# Side-chain changes in a nanobody against a DUF4440 domain-containing protein

Target, a DUF4440 domain-containing protein from Bacteroidota: MMEYTDLSPSLQAAMEKAENIAIEQLQSLRDFNPFILCGESLDKIERIQSRETDEMFEMAEEIIGEMDDSETTVLTYPDTIMLNDGTFHAIVCQIYNVDEDFGYSFGQIYRIDAGKINFLNKRVFLGEVRNLLVF

Starting nanobody, numbered sequentially along its chain: EVQLVESGGGLVQAGGSLRLSCAASGFFISSNTMGWYRQAPGKQRVVVASILKKGNAKYPDSVKGRFTISRDNAKNTVYLQMNSLKPEDTAVYYCAKKARPRPGAPFHWGQGTQVTVSS

The two are predicted to dock like this:
Amino acid sequence: MMEYTDLSPSLQAAMEKAENIAIEQLQSLRDFNPFILCGESLDKIERIQSRETDEMFEMAEEIIGEMDDSETTVLTYPDTIMLNDGTFHAIVCQIYNVDEDFGYSFGQIYRIDAGKINFLNKRVFLGEVRNLLVF
Amino acid sequence: EVQLVESGGGLVQAGGSLRLSCAASGFFISSNTMGWYRQAPGKQRVVVASILKKGNAKYPDSVKGRFTISRDNAKNTVYLQMNSLKPEDTAVYYCAKKARPRPGAPFHWGQGTQVTVSS
Repeated sequence: MMEYTDLSPSLQAAMEKAENIAIEQLQSLRDFNPFILCGESLDKIERIQSRETDEMFEMAEEIIGEMDDSETTVLTYPDTIMLNDGTFHAIVCQIYNVDEDFGYSFGQIYRIDAGKINFLNKRVFLGEVRNLLVF
Repeated sequence: EVQLVESGGGLVQAGGSLRLSCAASGFFISSNTMGWYRQAPGKQRVVVASILKKGNAKYPDSVKGRFTISRDNAKNTVYLQMNSLKPEDTAVYYCAKKARPRPGAPFHWGQGTQVTVSS
């Protein structure tokens, strides 16, 4: 099973950047909408207007599939993850890179307790995904 | 049941052309990303063409300009036109329904068709 620390340092940094964007939205709005972090310096954000899972992935495939200037892209969306000790909120990041065979999906889990967001400092590997930046 | 059946392979001299076909059943090719892959003896299966749901095509540099992926949605069939063939194009060619972009989604593969390019 893959662990977060198995990602290269540059991929870890890209994922952290996407997570921080989501965290800012969670802290101000208690929620966030799906988005794609992209661009040569990971400074562009493409928003996805759908919370429907299948439609979100279809829109992400269209957006990322037409990119020509990004070596790394992070699809970031809110979800829930069922673990042995319950269901957790998650910031899910599906990270893609032109030099990787697969994309990788990780969920950074958190809880909301009395209006306070408590991050558990744990990323759960959700699986390999098709790399949307390559053919 | 998803099925993909490739045809059109064969023996061809270097510089020649072949057109591969992939008849799909059990799903609509217009609703999926489709691709052609190849596998040379002792090597990993690698992509040589992709066609997105909206019809956009992508190719690796090794075949760009020589290979063209296309489809006929009414016939539910995907094609690969291969021109200017080289001995290094010798491989089994597979049609694929690419995995949906979520964890755990499978690819679906055909049985493959042999392409042999003689020098």

All structures and outcomes here come from comparing computed models, and none is measured.

1. The first mutant changes F to D at position 107, in the nanobody's CDR3, and the predicted strength of binding shrinks sharply. The F107 ring rests against target R130, whereas the mutant cannot be placed reliably on the target. Aspartate might seem a natural partner for arginine, but this spot probably needs a broad surface more than an opposite charge. The starting sequence remains the working design.

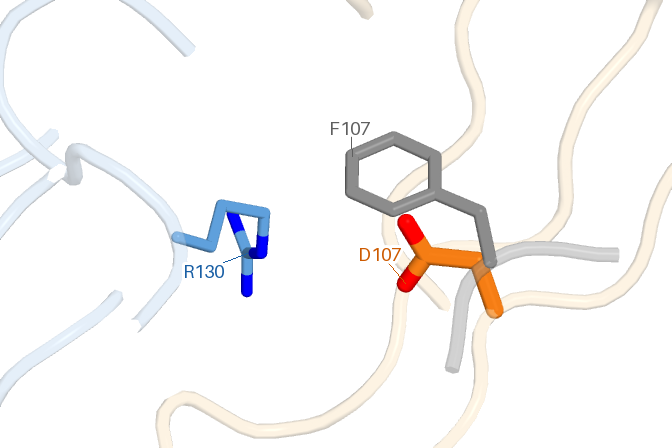
F to D at position 107 beside target R130, with the old side chain gray, the new one orange and the target blue. Dashes in these pictures mark polar contacts in a single prediction; some don't hold up in repeat predictions, and the text doesn't count them.

2. With L to K at position 52, in CDR2, the modelled grip loosens greatly. L52 lies against target G65, where the lack of a side chain exposes the helix backbone. The mutant has no dependable binding position, plausibly because such a close approach leaves little room or water for a charged group. L52 stays.

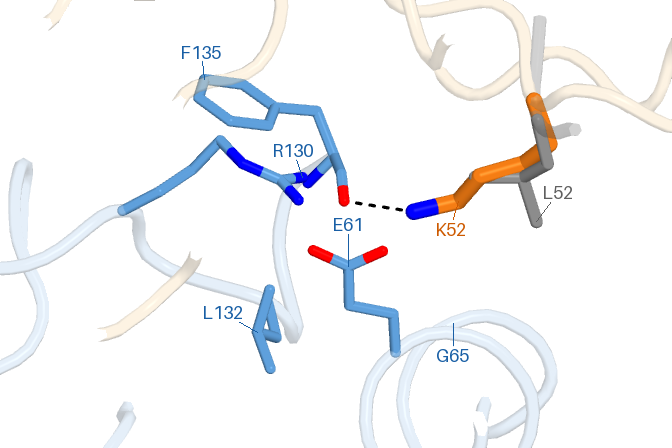
L to K at position 52, with target E61, G65, R130, L132 and F135.

3. Changing N to Y at position 56, in CDR2, reinforces the predicted interaction. N56 makes a hydrogen bond to target E66, while the tyrosine lies against that residue instead. Nearby, binder L52 gains contact with target E62, and binder K53 gains a backbone hydrogen bond to it. The larger side chain may help settle the loop along the helix. This mutant becomes the working design.

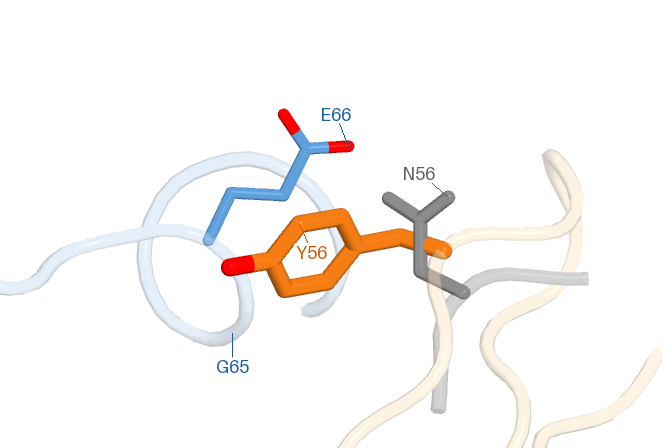
N to Y at position 56, with target G65 and E66.

4. For T to H at position 33, in CDR1, the computed strength of binding falls steeply. The small T33 hydrogen-bonds to target E61. With histidine the placement of the nanobody is uncertain, which suggests that a ring fits poorly here. T33 is retained.

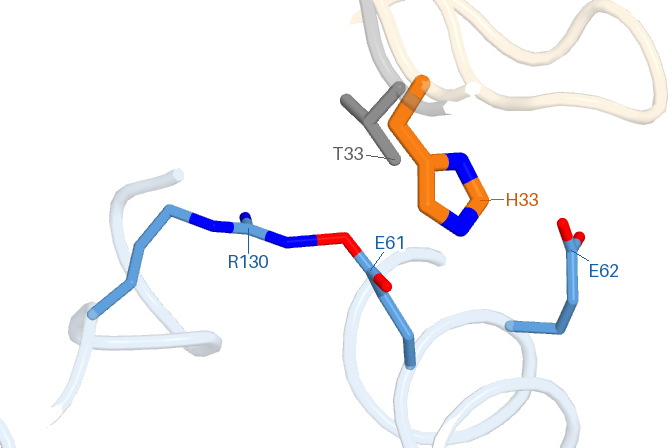
T to H at position 33, with target E61, E62 and R130.

5. With P to E at position 103, in CDR3, the predicted grip is much looser. P103 nestles against target L126, G127 and V129, a largely nonpolar stretch of strand. No trustworthy complex emerges for the mutant. Glutamate would bring charge to this patch and remove proline's backbone restraint, and either could be costly. The working design keeps P103.

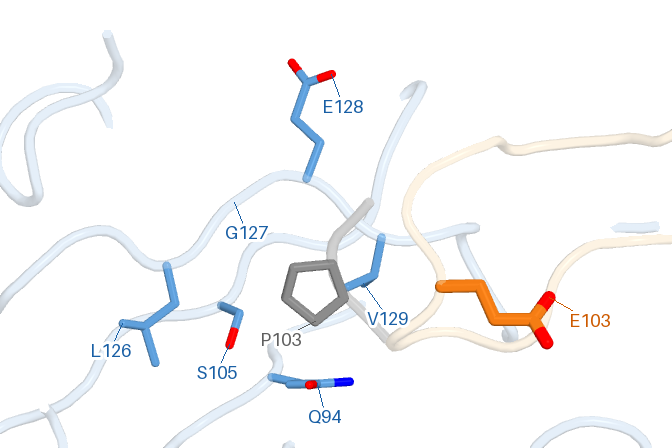
P to E at position 103, laid onto the earlier design's pose, with target Q94, S105 and L126 through V129.

6. Changing F to L at position 107 severely undermines the modelled interaction. The ring that meets target R130 is gone, and the binding arrangement becomes uncertain. Since leucine and aspartate both fare badly, hydrophobicity alone seems insufficient. A flat aromatic face, which can stack with arginine, is the likelier requirement. F107 stays.

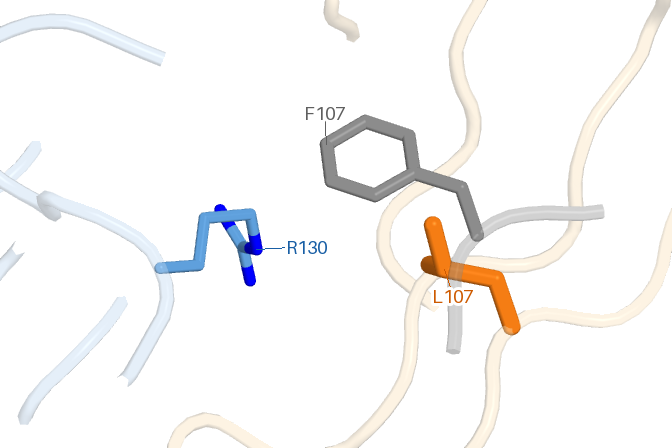
F to L at position 107, with target R130.

7. For Y to K at position 56, the predicted strength of binding persists at about the same level. Lysine still lies along target E66 and adds salt bridges to it and to target D68, while binder K54 forms one with target E62. However, binder L52 and K53 lose the E62 contacts that arrived with tyrosine. The gains and losses appear to cancel, and the working design keeps Y56.

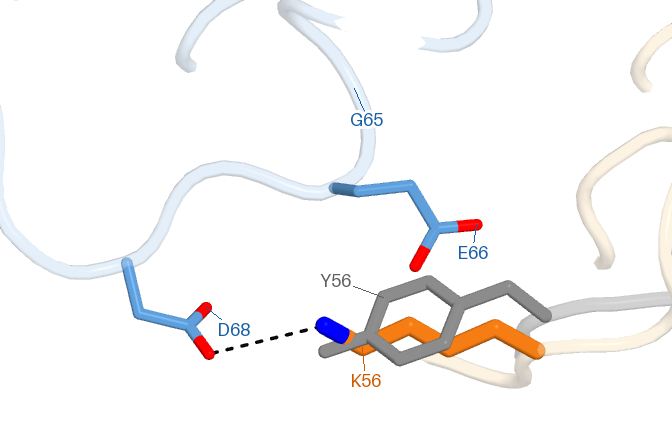
Y to K at position 56, with target G65, E66 and D68.

8. With K to L at position 98, in CDR3, the modelled grip tightens. K98 touches target R130 and hydrogen-bonds to the backbone of target F135, but it also holds its positive charge close to the arginine's. Leucine keeps the R130 contact and gives up the bond, while binder K58 gains hydrogen bonds to the backbone of target L133 and V134. Relief of charge repulsion is the likely benefit. L98 is carried forward.

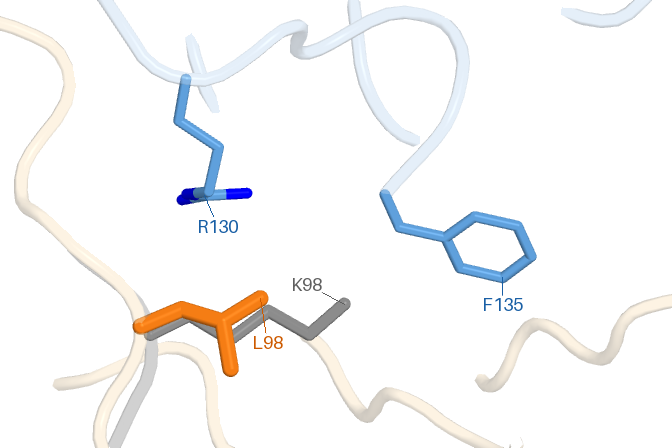
K to L at position 98, with target R130 and F135.

9. Changing A to Y at position 99, in CDR3, greatly undermines the predicted interaction. A99 hydrogen-bonds to target R130 through its backbone, so the main chain must come close. The mutant finds no convincing seat on the target, perhaps because the bulky ring prevents that approach. A99 stays.

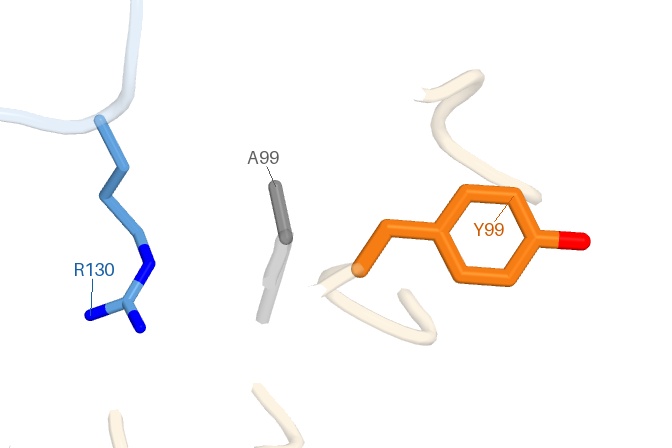
A to Y at position 99, with target R130.

10. For T to R at position 33, the expected strength of binding shrinks drastically. Arginine could in principle replace threonine's hydrogen bond to target E61 with a salt bridge, yet the model gives no reliable complex. As with histidine, size may be the trouble, and target R130 might also repel the added charge. T33 is kept.

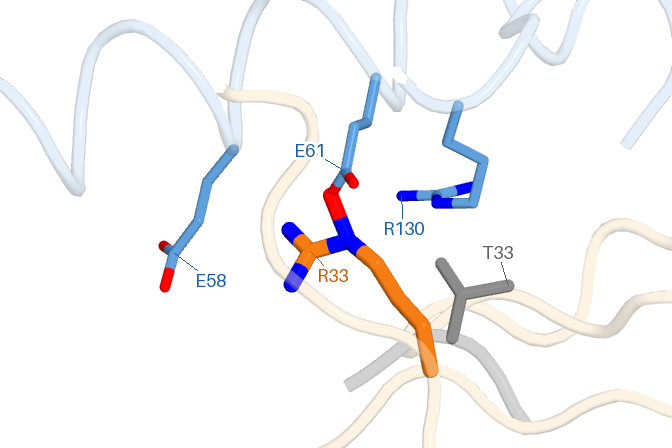
T to R at position 33, with target E58, E61 and R130.

11. With K to S at position 54, in CDR2, the predicted grip tightens. In the working design, K54 leans on target E62 and makes a backbone hydrogen bond to it, with no salt bridge. Serine keeps the backbone bond and adds side-chain hydrogen bonds to target E62 and E66. Binder L52 also reaches E66, although binder K58 loses its bond to target L133. A short hydroxyl seems better placed between these glutamates than a long, flexible amine. S54 joins the working design.

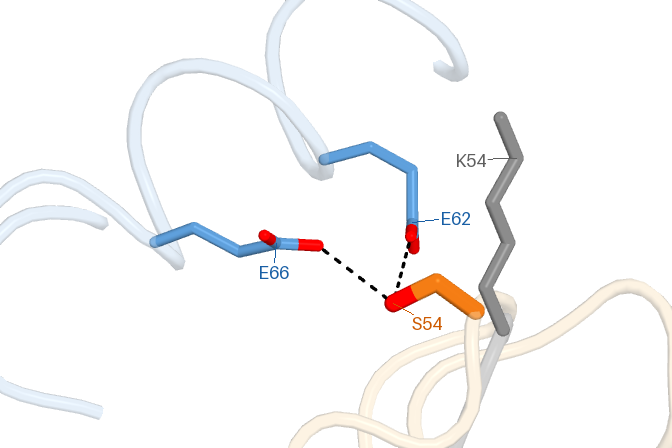
K to S at position 54, with target E62 and E66.

12. Changing R to L at position 102, in CDR3, leaves the computed interaction essentially undisturbed. Both side chains rest on target F57, and binder K58 regains its bond to the backbone of target L133. The salt bridge that R102 makes with target D54 in the starting model is already absent from the working design, so nonpolar contact may be what matters here. R102 remains.

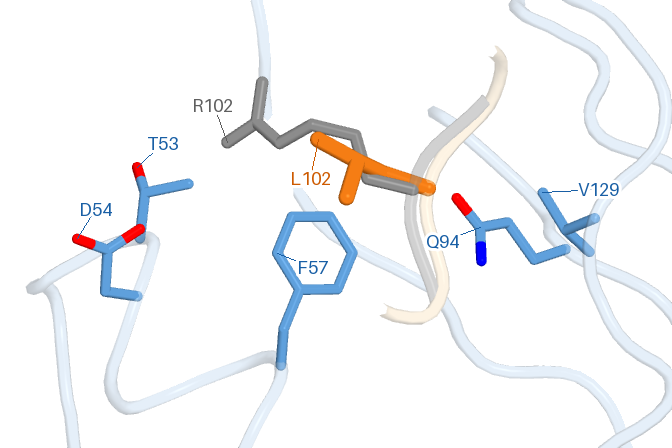
R to L at position 102, with target T53, D54, F57, Q94 and V129.

13. For T to H at position 33, now alongside S54 and L98, the predicted strength of binding drops sharply. This time the contacts can be read: histidine keeps the hydrogen bond to target E61 and also presses against it. Elsewhere, binder L52 loses contact with target E62 and E66, and binder K53 loses its backbone bond to E62. The larger residue may preserve its own contact while displacing the neighboring loop. T33 stays.

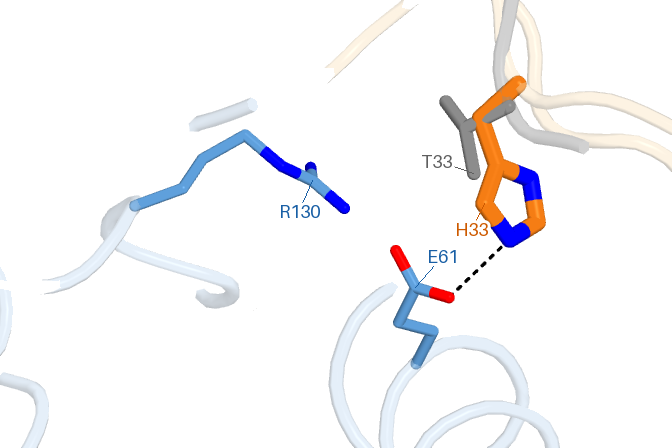
T to H at position 33, with target E61 and R130.

14. With Y to N at position 56, which restores the starting residue, the modelled grip loosens greatly. Asparagine only grazes target E66, where tyrosine lies against it. In CDR3, P101 loses contact with target E61 and P103 with target G127, although binder K58 recovers its bond to target L133. Taken with the lysine mutant, this suggests that position 56 needs enough length to cover E66. Y56 is retained.

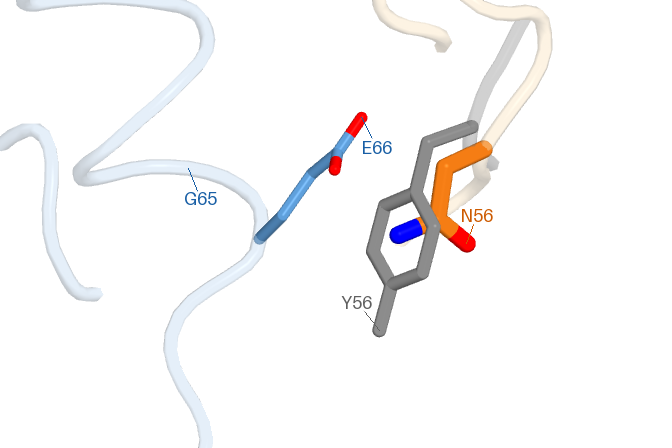
Y to N at position 56, with target G65 and E66.

15. Changing L to D at position 98 badly undermines the predicted interaction. Leucine sits against target R130, while the aspartate mutant has no well-defined binding position. Removing a like charge helps here, but supplying the opposite charge does not. Leucine outperforms both lysine and aspartate, so the site probably prefers an uncharged, nonpolar side chain. L98 stays.

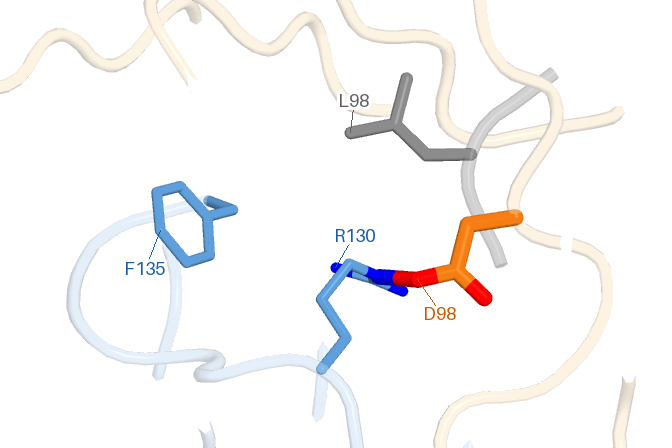
L to D at position 98, with target R130 and F135.

16. For K to R at position 53, in CDR2, the computed strength of binding holds roughly steady. Arginine preserves the salt bridge to target E58 and the backbone hydrogen bond to target E62, while its side chain shifts from resting on E62 to resting on E58. Binder K58 also picks up the bond to target L133. Either long, positive residue appears to serve, and the working design keeps K53.

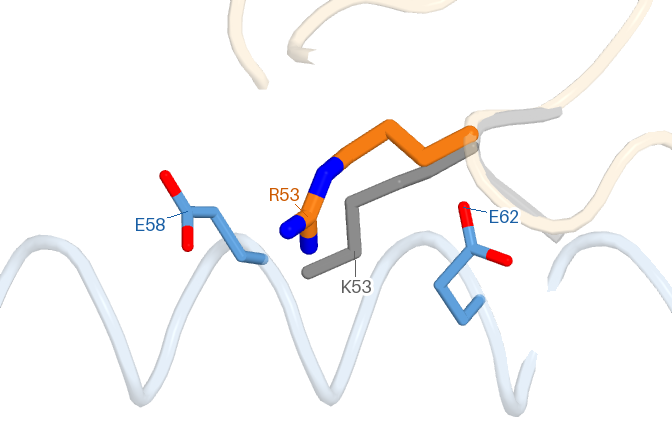
K to R at position 53, with target E58 and E62.

The best design of the series combines N to Y at position 56, K to L at position 98 and K to S at position 54. It is predicted to bind far better than the starting nanobody, and its interface is modelled with confidence.

Its sequence: EVQLVESGGGLVQAGGSLRLSCAASGFFISSNTMGWYRQAPGKQRVVVASILKSGYAKYPDSVKGRFTISRDNAKNTVYLQMNSLKPEDTAVYYCAKLARPRPGAPFHWGQGTQVTVSS

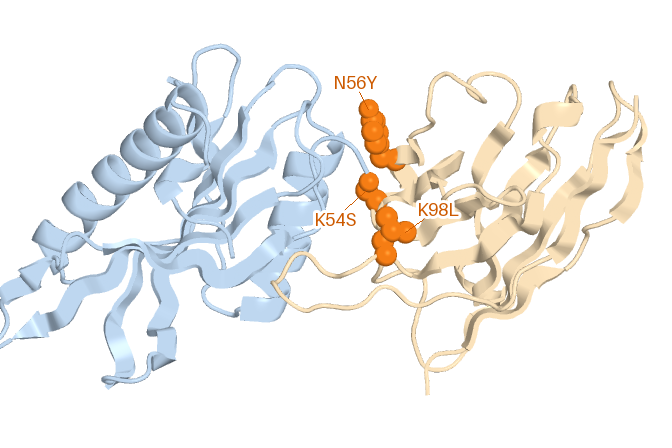
The whole final complex, with the target pale blue, the binder pale orange and the side chains that differ from the start as orange spheres.

Along the target's acidic helix, the predictions favor a close fit over added positive charge. The binder does best with a small hydrogen-bonding T33 at target E61, a nonpolar L52 over target G65, and a short, polar S54 between target E62 and E66. Position 53 takes lysine or arginine to pair with target E58, and position 56 takes a side chain long enough to lie on E66, such as tyrosine or lysine.

Around target R130, the predictions favor a nonpolar L98, a small A99 and an aromatic F107 on the binder. P103 suits the target's nonpolar strand, and position 102 accepts arginine or leucine against target F57. Binder V47, K58 and P60 meet target F135, R100 pairs with target E58, and P101 touches target F57, E61 and L132, but no mutant tests their preferences. The changes to avoid are bulk at 33 or 99, lysine at 52, glutamate at 103, either charge at 98, a short asparagine at 56 and loss of the ring at 107.